Designing an antibody against a Rieske domain

The binder covers a patch of loops and neighbouring strands on a Rieske domain-containing protein from Alphaproteobacteria, a surface that mixes hydrophobic side chains with polar groups. The binder is an antibody Fv. Every structure here is modelled, and each mutation's effect is inferred from a computed assessment of the interface rather than measured.

Target sequence: MAWHAVAKAEDVAEGTVRAASAAGIMLALYRIDGAFYATSDVCTHAFALLSDGYLDGDCIECPIHQALFHVPTGEVRSEPASVPLKTYPIRLEGDTLMVEIAED

Starting design: VH: EVQLQQSGPELVKPGASVKISCKASGYTFTRHVLHWVKQSHGKSLEWVGYTFAFEGRIGYNQKFKSKATLTLDNSSRTAYMELRSLTSEDSAVYYCVRTLLRKGKSFMDYWGQGTTLTVSS VL: DIKMTQSPSSMYASLGERVTITCKASQGIYGWLSWFQQKPGKSPKTLIYRASNLYDGVPSRFSGSGSGQDYSLTISSLEYEDMGIYYCLQDASLTLTFGAGTKLELK

Backbone model:
Amino acid sequence: MAWHAVAKAEDVAEGTVRAASAAGIMLALYRIDGAFYATSDVCTHAFALLSDGYLDGDCIECPIHQALFHVPTGEVRSEPASVPLKTYPIRLEGDTLMVEIAED
Amino acid sequence: EVQLQQSGPELVKPGASVKISCKASGYTFTRHVLHWVKQSHGKSLEWVGYTFAFEGRIGYNQKFKSKATLTLDNSSRTAYMELRSLTSEDSAVYYCVRTLLRKGKSFMDYWGQGTTLTVSS
Amino acid sequence: DIKMTQSPSSMYASLGERVTITCKASQGIYGWLSWFQQKPGKSPKTLIYRASNLYDGVPSRFSGSGSGQDYSLTISSLEYEDMGIYYCLQDASLTLTFGAGTKLELK
């Protein structure tokens, strides 16, 4: 497990989702009510990017089939998804967002 | 330049196993999906399954779950398909195929050259 | 699994003719459909992605259309090099399925 710089905090606006990557992992970064979150950017029910989707409160809607996932936990909130998103620990160090990713 | 280089043709006996490789180059291996596709009789295309180095994801068409084992090696940027308990029904050309995953785009964009498998007694 | 019914299975057409090939999905696929061309002895090549987007380097005589369950590939004016087998693919789910193919031959 190692921490990676993925974005400046100011580049992830409140109520938005942004694509990022670190250590070969495609990440979606979120800012919700001032808190930062990170999940896999790849939907679990189709090969599509969540950063292309729609953030509605604390749920991210997949751009295909409108499947909803709870961002803080990765939990499925609607059909057709049935597998939760992988979530990643995220923290702010100065002005930089850091995400913890398993080492290979 | 994107390349998917597959291992060479195989001639094998019934009951044996074979392991086919697909070496990727010209792109970040962990960002895109590699699929395996079986082409029978020069026409019929069947999706076998995928490997995706992102999060170590691997998935199968249920029809092939007892026949194929898909693996990958990030360090060599290579995906593998092992086919076991071979019969003449497994004789086919097998392709590895990339799905591009980029903002606003997700589709199969590049096909390997194919690997011909012949199972004969 | 989402079944893709492709028609016709084969056809003959003349140079300069307008050609249409269809795929019907067993359920809505939201435009997540690709078209491929395979020439004899070659790997398939991508023509169209997301139902209607022309892949780089593909001649503009190729076009794709459709929505919901019904999709088509059109060649506006057939050229000699367009002979081969055409396939549709749905990738709206993690279980991908191909159409059975359409063999296009010169009349």
């Amino acid at each position: 497990m190692a921490w990676h710089a993925v974005a400046k905090a100011e580049d992830v606006a409140e109520g938005t989702v942004r694509a990022a990557s670190a250590a070969g992992i495609m990440l979606a970064l979120y800012r919700i009510d001032g808190a930062f979150y990170a999940t896999s950017d790849v939907c679990t029910h189709a090969f599509a990017l969540l950063s292309d989707g729609y953030l509605d409160g604390d749920c991210i809607e997949c751009p295909i089939h409108q499947a909803l996932f709870h961002v803080p936990t990765g939990e499925v909130r609607s059909e057709p998804a049935s597998v939760p998103l992988k979530t990643y620990p995220i923290r702010l160090e100065g002005d930089t967002l850091m995400v913890e990713i398993a080492e290979d | 330049e994107v390349q998917l280089q597959q291992s060479g043709p195989e001639l094998v006996k019934p009951g044996a196993s074979v392991k086919i490789s697909c070496k990727a180059s010209g792109y970040t291996f962990t960002r895109h999906v590699l699929h395996w596709v079986k082409q029978s009789h020069g026409k019929s295309l069947e999706w076998v399954g995928y490997t995706f180095a992102f999060e170590g994801r691997i998935g199968y068409n249920q029809k092939f779950k007892s026949k194929a084992t898909l693996t990958l090696d990030n360090s060599s940027r290579t995906a593998y398909m092992e086919l076991r308990s071979l019969t003449s029904e497994d004789s086919a050309v097998y392709y590895c195929v990339r799905t591009l995953l980029r903002k606003g785009k997700s589709f199969m964009d590049y096909w390997g050259q194919g690997t011909t498998l012949t199972v004969s007694s | 699994d989402i079944k893709m019914t492709q028609s016709p299975s084969s056809m003959y057409a003349s140079l300069g003719e307008r050609v249409t090939i269809t795929c019907k999905a067993s359920q809505g696929i939201y435009g997540w459909l690709s078209w491929f061309q395979q020439k004899p002895g070659k790997s398939p090549k991508t023509l169209i992605y997301r139902a209607s987007n022309l892949y780089d380097g593909v001649p503009s005589r190729f076009s794709g259309s459709g929505s919901g369950q019904d999709y088509s590939l059109t060649i506006s004016s057939l050229e000699y090099e367009d002979m081969g087998i055409y396939y549709c693919l749905q990738d709206a789910s993690l279980t991908l399925t191909f159409g059975a193919g359409t063999k296009l031959e010169l009349k």

Binder residues carry H: for the heavy chain or L: for the light chain, and target residues have no prefix. Numbering is sequential along each chain. Each design is built on the baseline, the best design so far, and compared with it.

What does H:F54H do in CDR-H2? It gives a large predicted gain and becomes the baseline. The phenylalanine lies against I25, M26, S40 and V42. Histidine keeps the hydrophobic contacts and adds hydrogen bonds to S40 and the M26 backbone. Nearby, H:R57 now reaches S40 and V42, while L:L96 loses touch with F47. A ring that can both pack and hydrogen-bond appears to suit this partly polar site.

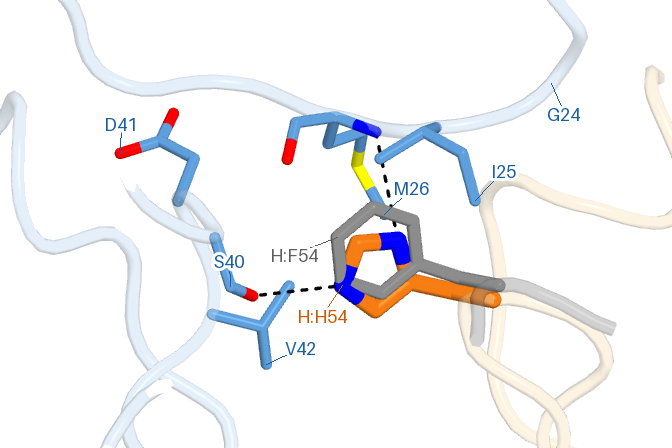
H:F54H beside target I25, M26, S40 and V42, with the old side chain gray, the new one orange and the target's residues blue. Throughout, dashed lines are the polar contacts of just the one model drawn; some don't hold up in repeat predictions, and the text doesn't count them.

How do H:R57T in CDR-H2 and H:L101W in CDR-H3 fare together? The design is predicted to bind far worse, and its position on the target is uncertain. In the baseline, H:R57 packs against V42 and hydrogen-bonds to S40 and the backbone of V42 and C43, while H:L101 rests on V42, A48 and L49. Threonine may be too short or tryptophan too bulky, but their effects cannot be separated.

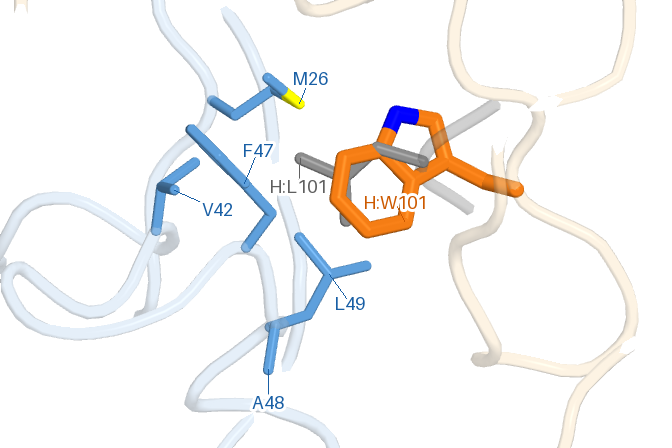
H:L101W, laid onto the earlier design's pose, near target V42, A48 and L49.

What happens with H:R57A alone? The result is a large predicted loss, again without a reliable placement. Alanine has neither the reach nor the hydrogen-bond donors of arginine, which suggests that the links to S40, V42 and C43 help hold the complex together.

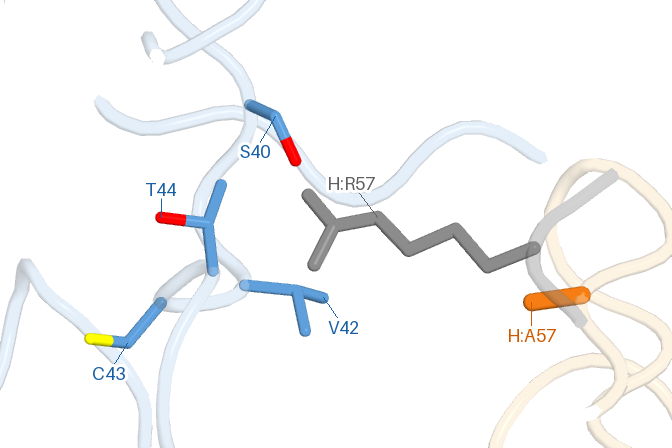
H:R57A beside target S40, V42 and C43.

What about H:T30Y in CDR-H1 with H:F52V in CDR-H2? The pair is predicted to impair binding severely, and no dependable complex emerges. H:T30 normally sits against G24, and H:F52 spans M26, V42 and F47. Tyrosine could crowd the first site and valine could leave a gap at the second, but neither is tested alone.

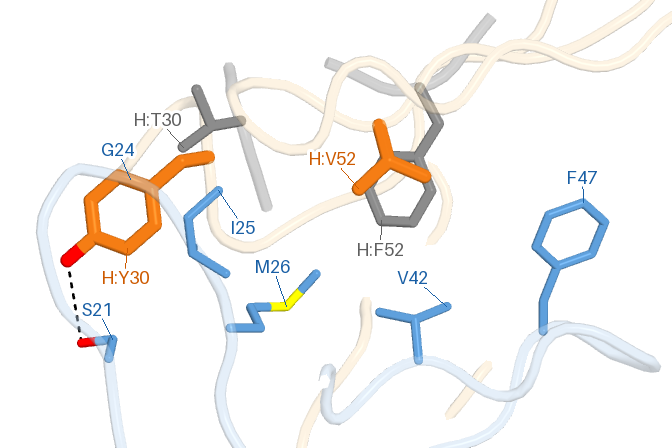
H:T30Y and H:F52V near target G24, M26, V42 and F47.

How does the interface respond to H:S106V in CDR-H3? Predicted binding is much worse. Serine hydrogen-bonds to the F47 backbone, whereas valine can only pack against that residue. H:R57 also loses its bond to S40, and H:L101 loses A48. New contacts, from H:L101 to M26, H:K103 to the S51 backbone and L:L96 to F47, do not compensate. The small hydroxyl side chain seems more useful here than extra hydrophobic surface.

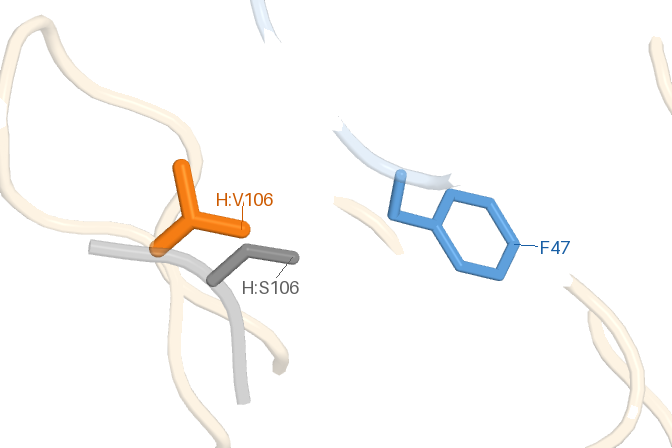
H:S106V beside target F47.

What does an aromatic ring do in H:R57W? It brings a large predicted loss. Tryptophan packs against V42 and T44 but makes none of arginine's hydrogen bonds. In addition, H:H54 loses contact with V42 and H:E55 loses its bond to S40. Bulk apparently cannot replace the polar links at this position.

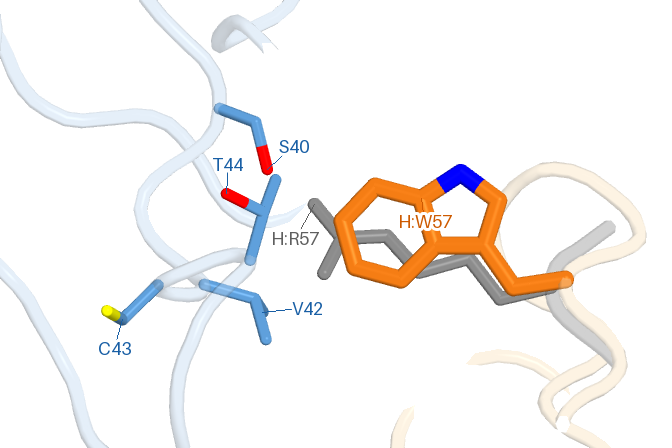
H:R57W beside target S40, V42, C43 and T44.

How does H:R57K fare alongside L:S93N in CDR-L3? This design is predicted to bind worse. Lysine keeps the positive charge but only grazes V42, without arginine's hydrogen bonds. At L:93, faint contact with H45 and H65 becomes faint contact with H45 and A46. H:L101 also leaves V42, while L:L96 regains F47. The missing arginine bonds are a plausible cause, though the asparagine may contribute.

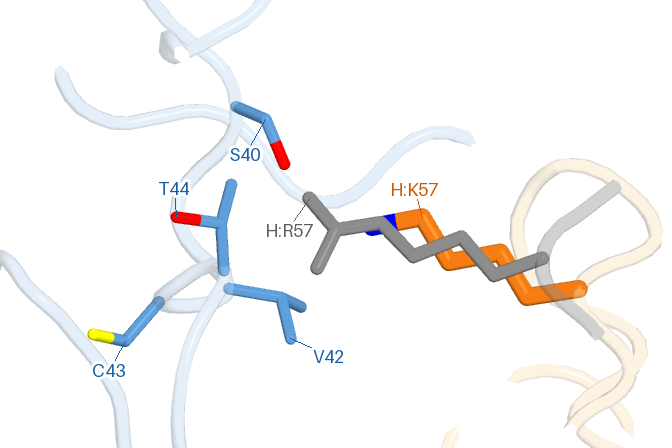
H:R57K beside target S40, V42 and C43.

What follows from the branched side chain of H:R57I? The mutation is predicted to impair binding greatly, and the model cannot place the binder with confidence. Isoleucine could in principle pack against V42, but it offers no hydrogen bonds to S40 or the target backbone, which probably explains the result.

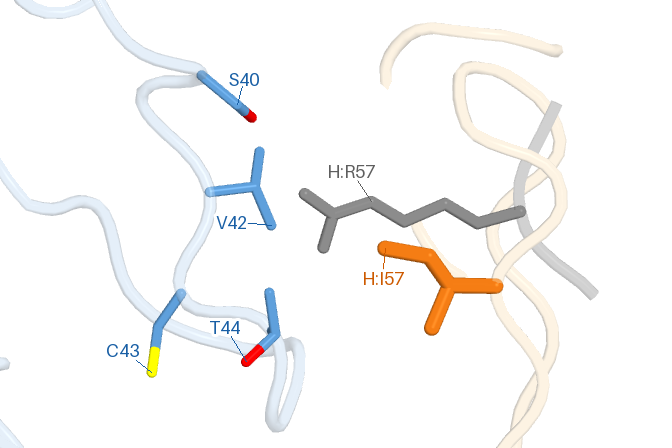
H:R57I beside target S40, V42 and C43.

What is the effect of L:L94Q in CDR-L3? It is a predicted loss. Leucine packs against H45, and glutamine keeps that contact while adding a hydrogen bond to the T44 backbone. Elsewhere, H:R31 loses contact with M26. The contacts do not clearly explain the decline, but they show that an added hydrogen bond need not improve a design.

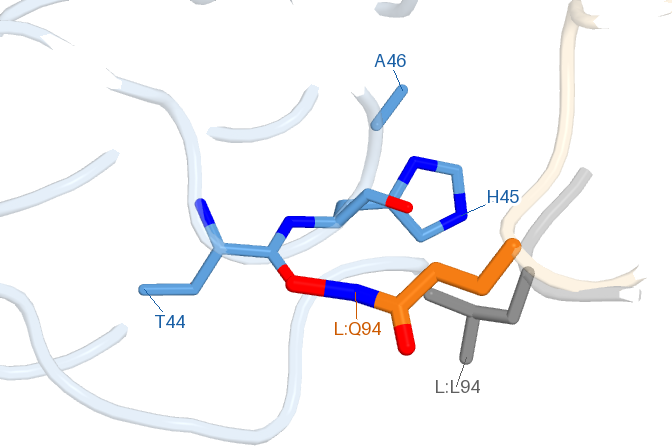
L:L94Q beside target T44, H45 and A46.

How does H:V33P in CDR-H1 compare? It is predicted to bind better and joins H:F54H in the baseline. Valine and proline both pack against F47, so the contacts give no obvious reason. Proline restricts the backbone and might steady the loop in a suitable shape.

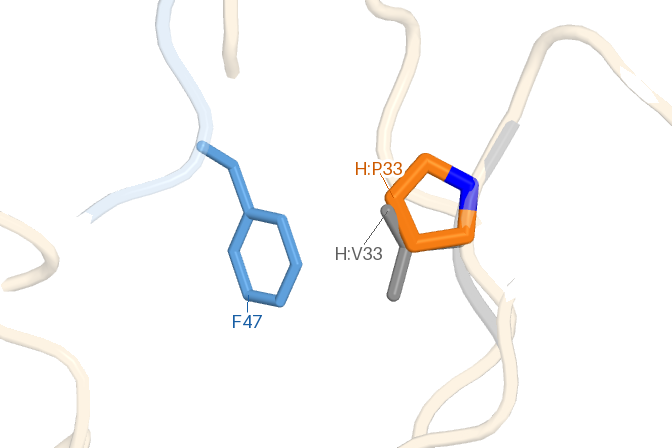
H:V33P beside target F47.

What happens when H:E55D shortens an acidic side chain in CDR-H2? A large predicted loss follows. Glutamate hydrogen-bonds to S40 and Y88 and lies against K86, while aspartate makes no lasting target contact. H:H54 and H:R57 both lose their bonds to S40, and H:H54 also loses V42. Since the charge is unchanged, reach seems to matter, both for this residue and for its neighbours.

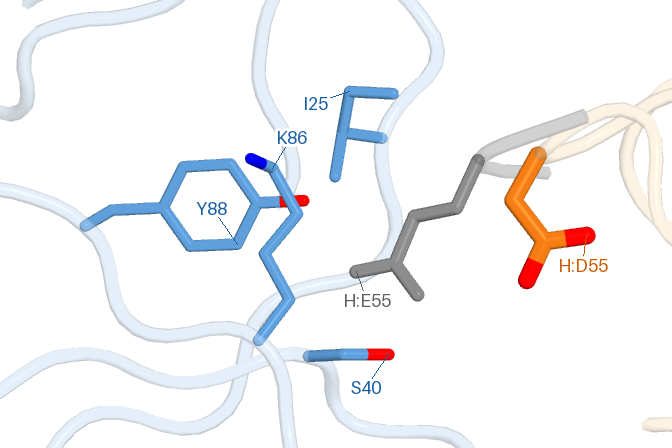
H:E55D near target S40, K86 and Y88.

What does removing a hydroxyl with L:Y30F do in CDR-L1? Predicted binding is essentially unchanged, and the baseline keeps tyrosine. Either ring packs against H65, suggesting that the hydroxyl adds little.

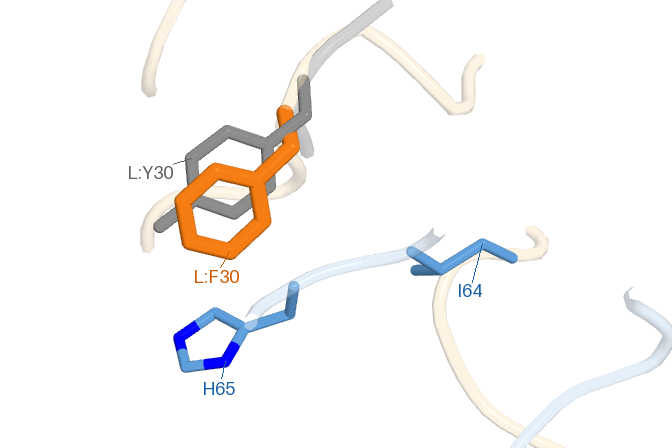
L:Y30F beside target I64 and H65.

How does the amide of H:R57N perform? It is predicted to bind much worse. Asparagine can form hydrogen bonds, yet it holds no stable contact with the target, probably because it is too short to reach arginine's partners. H:H54 loses its bond to S40 as well, and a new bond from H:R31 to S21 does not make up the difference.

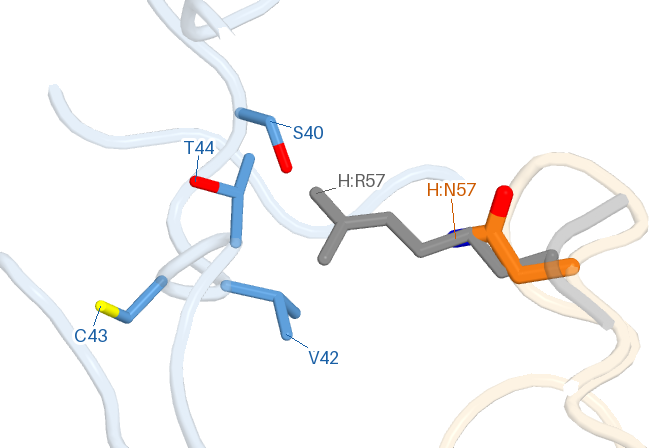
H:R57N near target S40, V42 and C43.

What do L:A92T and L:S93T do together in CDR-L3? They are predicted to improve binding, and both enter the baseline. L:92 brushes A46, I64 and H65, and as threonine it also reaches H45. L:93 extends from H45 to A46 and H65. All these contacts remain faint. The slightly larger side chains may fit this edge more closely, but neither can be credited individually.

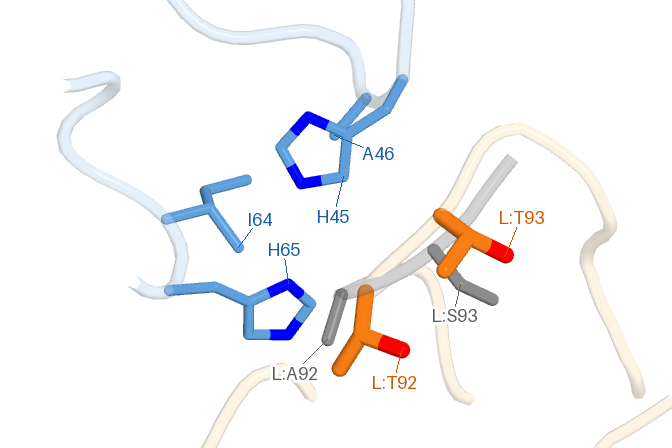
L:A92T and L:S93T near target H45, A46, I64 and H65.

What about L:T95S in the same loop? Predicted binding stays about the same, so threonine is retained. Neither side chain has a persistent target contact, consistent with a position that tolerates this small change.

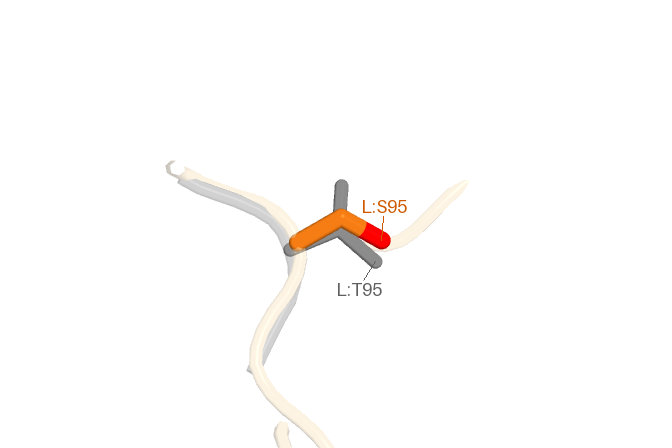
L:T95S, with no target residue close enough to be drawn.

How does H:E55T fare? It produces a large predicted loss. Threonine packs against V42 but gives up glutamate's contacts with S40, Y88 and K86. H:H54 loses S40 and V42, and H:T30 loses G24, although L:L96 gains F47. As with aspartate, a shorter side chain seems unable to support the network around S40.

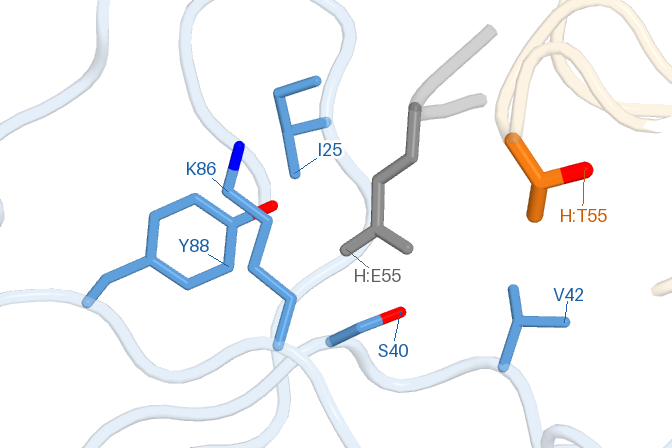
H:E55T near target S40, V42, K86 and Y88.

The best design carries H:F54H, H:V33P, L:A92T and L:S93T. It is predicted to bind far better than the starting design, and its interface is modelled with confidence.

Final design: VH: EVQLQQSGPELVKPGASVKISCKASGYTFTRHPLHWVKQSHGKSLEWVGYTFAHEGRIGYNQKFKSKATLTLDNSSRTAYMELRSLTSEDSAVYYCVRTLLRKGKSFMDYWGQGTTLTVSS VL: DIKMTQSPSSMYASLGERVTITCKASQGIYGWLSWFQQKPGKSPKTLIYRASNLYDGVPSRFSGSGSGQDYSLTISSLEYEDMGIYYCLQDTTLTLTFGAGTKLELK

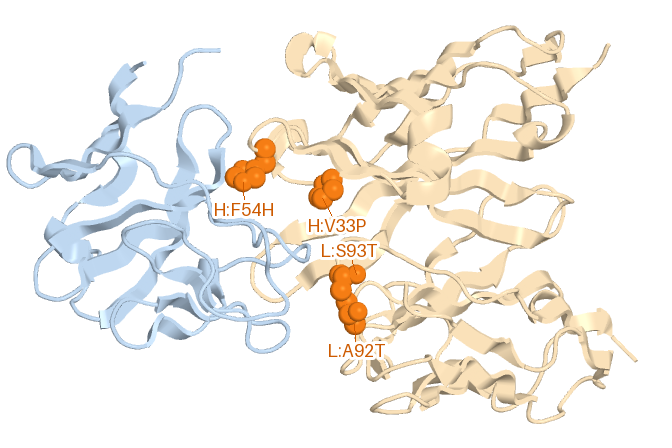
The whole final complex, with the target pale blue, the binder pale orange and the side chains that differ from the start as orange spheres.

The predictions favor a polar network around target S40. It needs a hydrogen-bonding ring at H:H54, a long acidic side chain at H:E55 to reach Y88 and K86, and arginine at H:57 to engage the backbone of V42 and C43. Shortening H:E55 or replacing H:R57 is unfavorable in every design tried, even when the charge is kept.

Around F47, the predictions favor packing from H:P33, H:H35, H:Y50, H:F52 and L:L94, with the hydroxyl of H:S106 bonding to the backbone. H:L101 covers V42, A48 and L49, while H:K103 and H:G104 hold D52 through a salt bridge and a backbone hydrogen bond, though these residues are not tested individually. Near H45, I64 and H65, the favored design has aromatic rings at L:30 and L:32, paired threonines at L:92 and L:93, and leucine rather than glutamine at L:94. The main change to avoid is trading an established hydrogen bond for a shorter or purely packing side chain.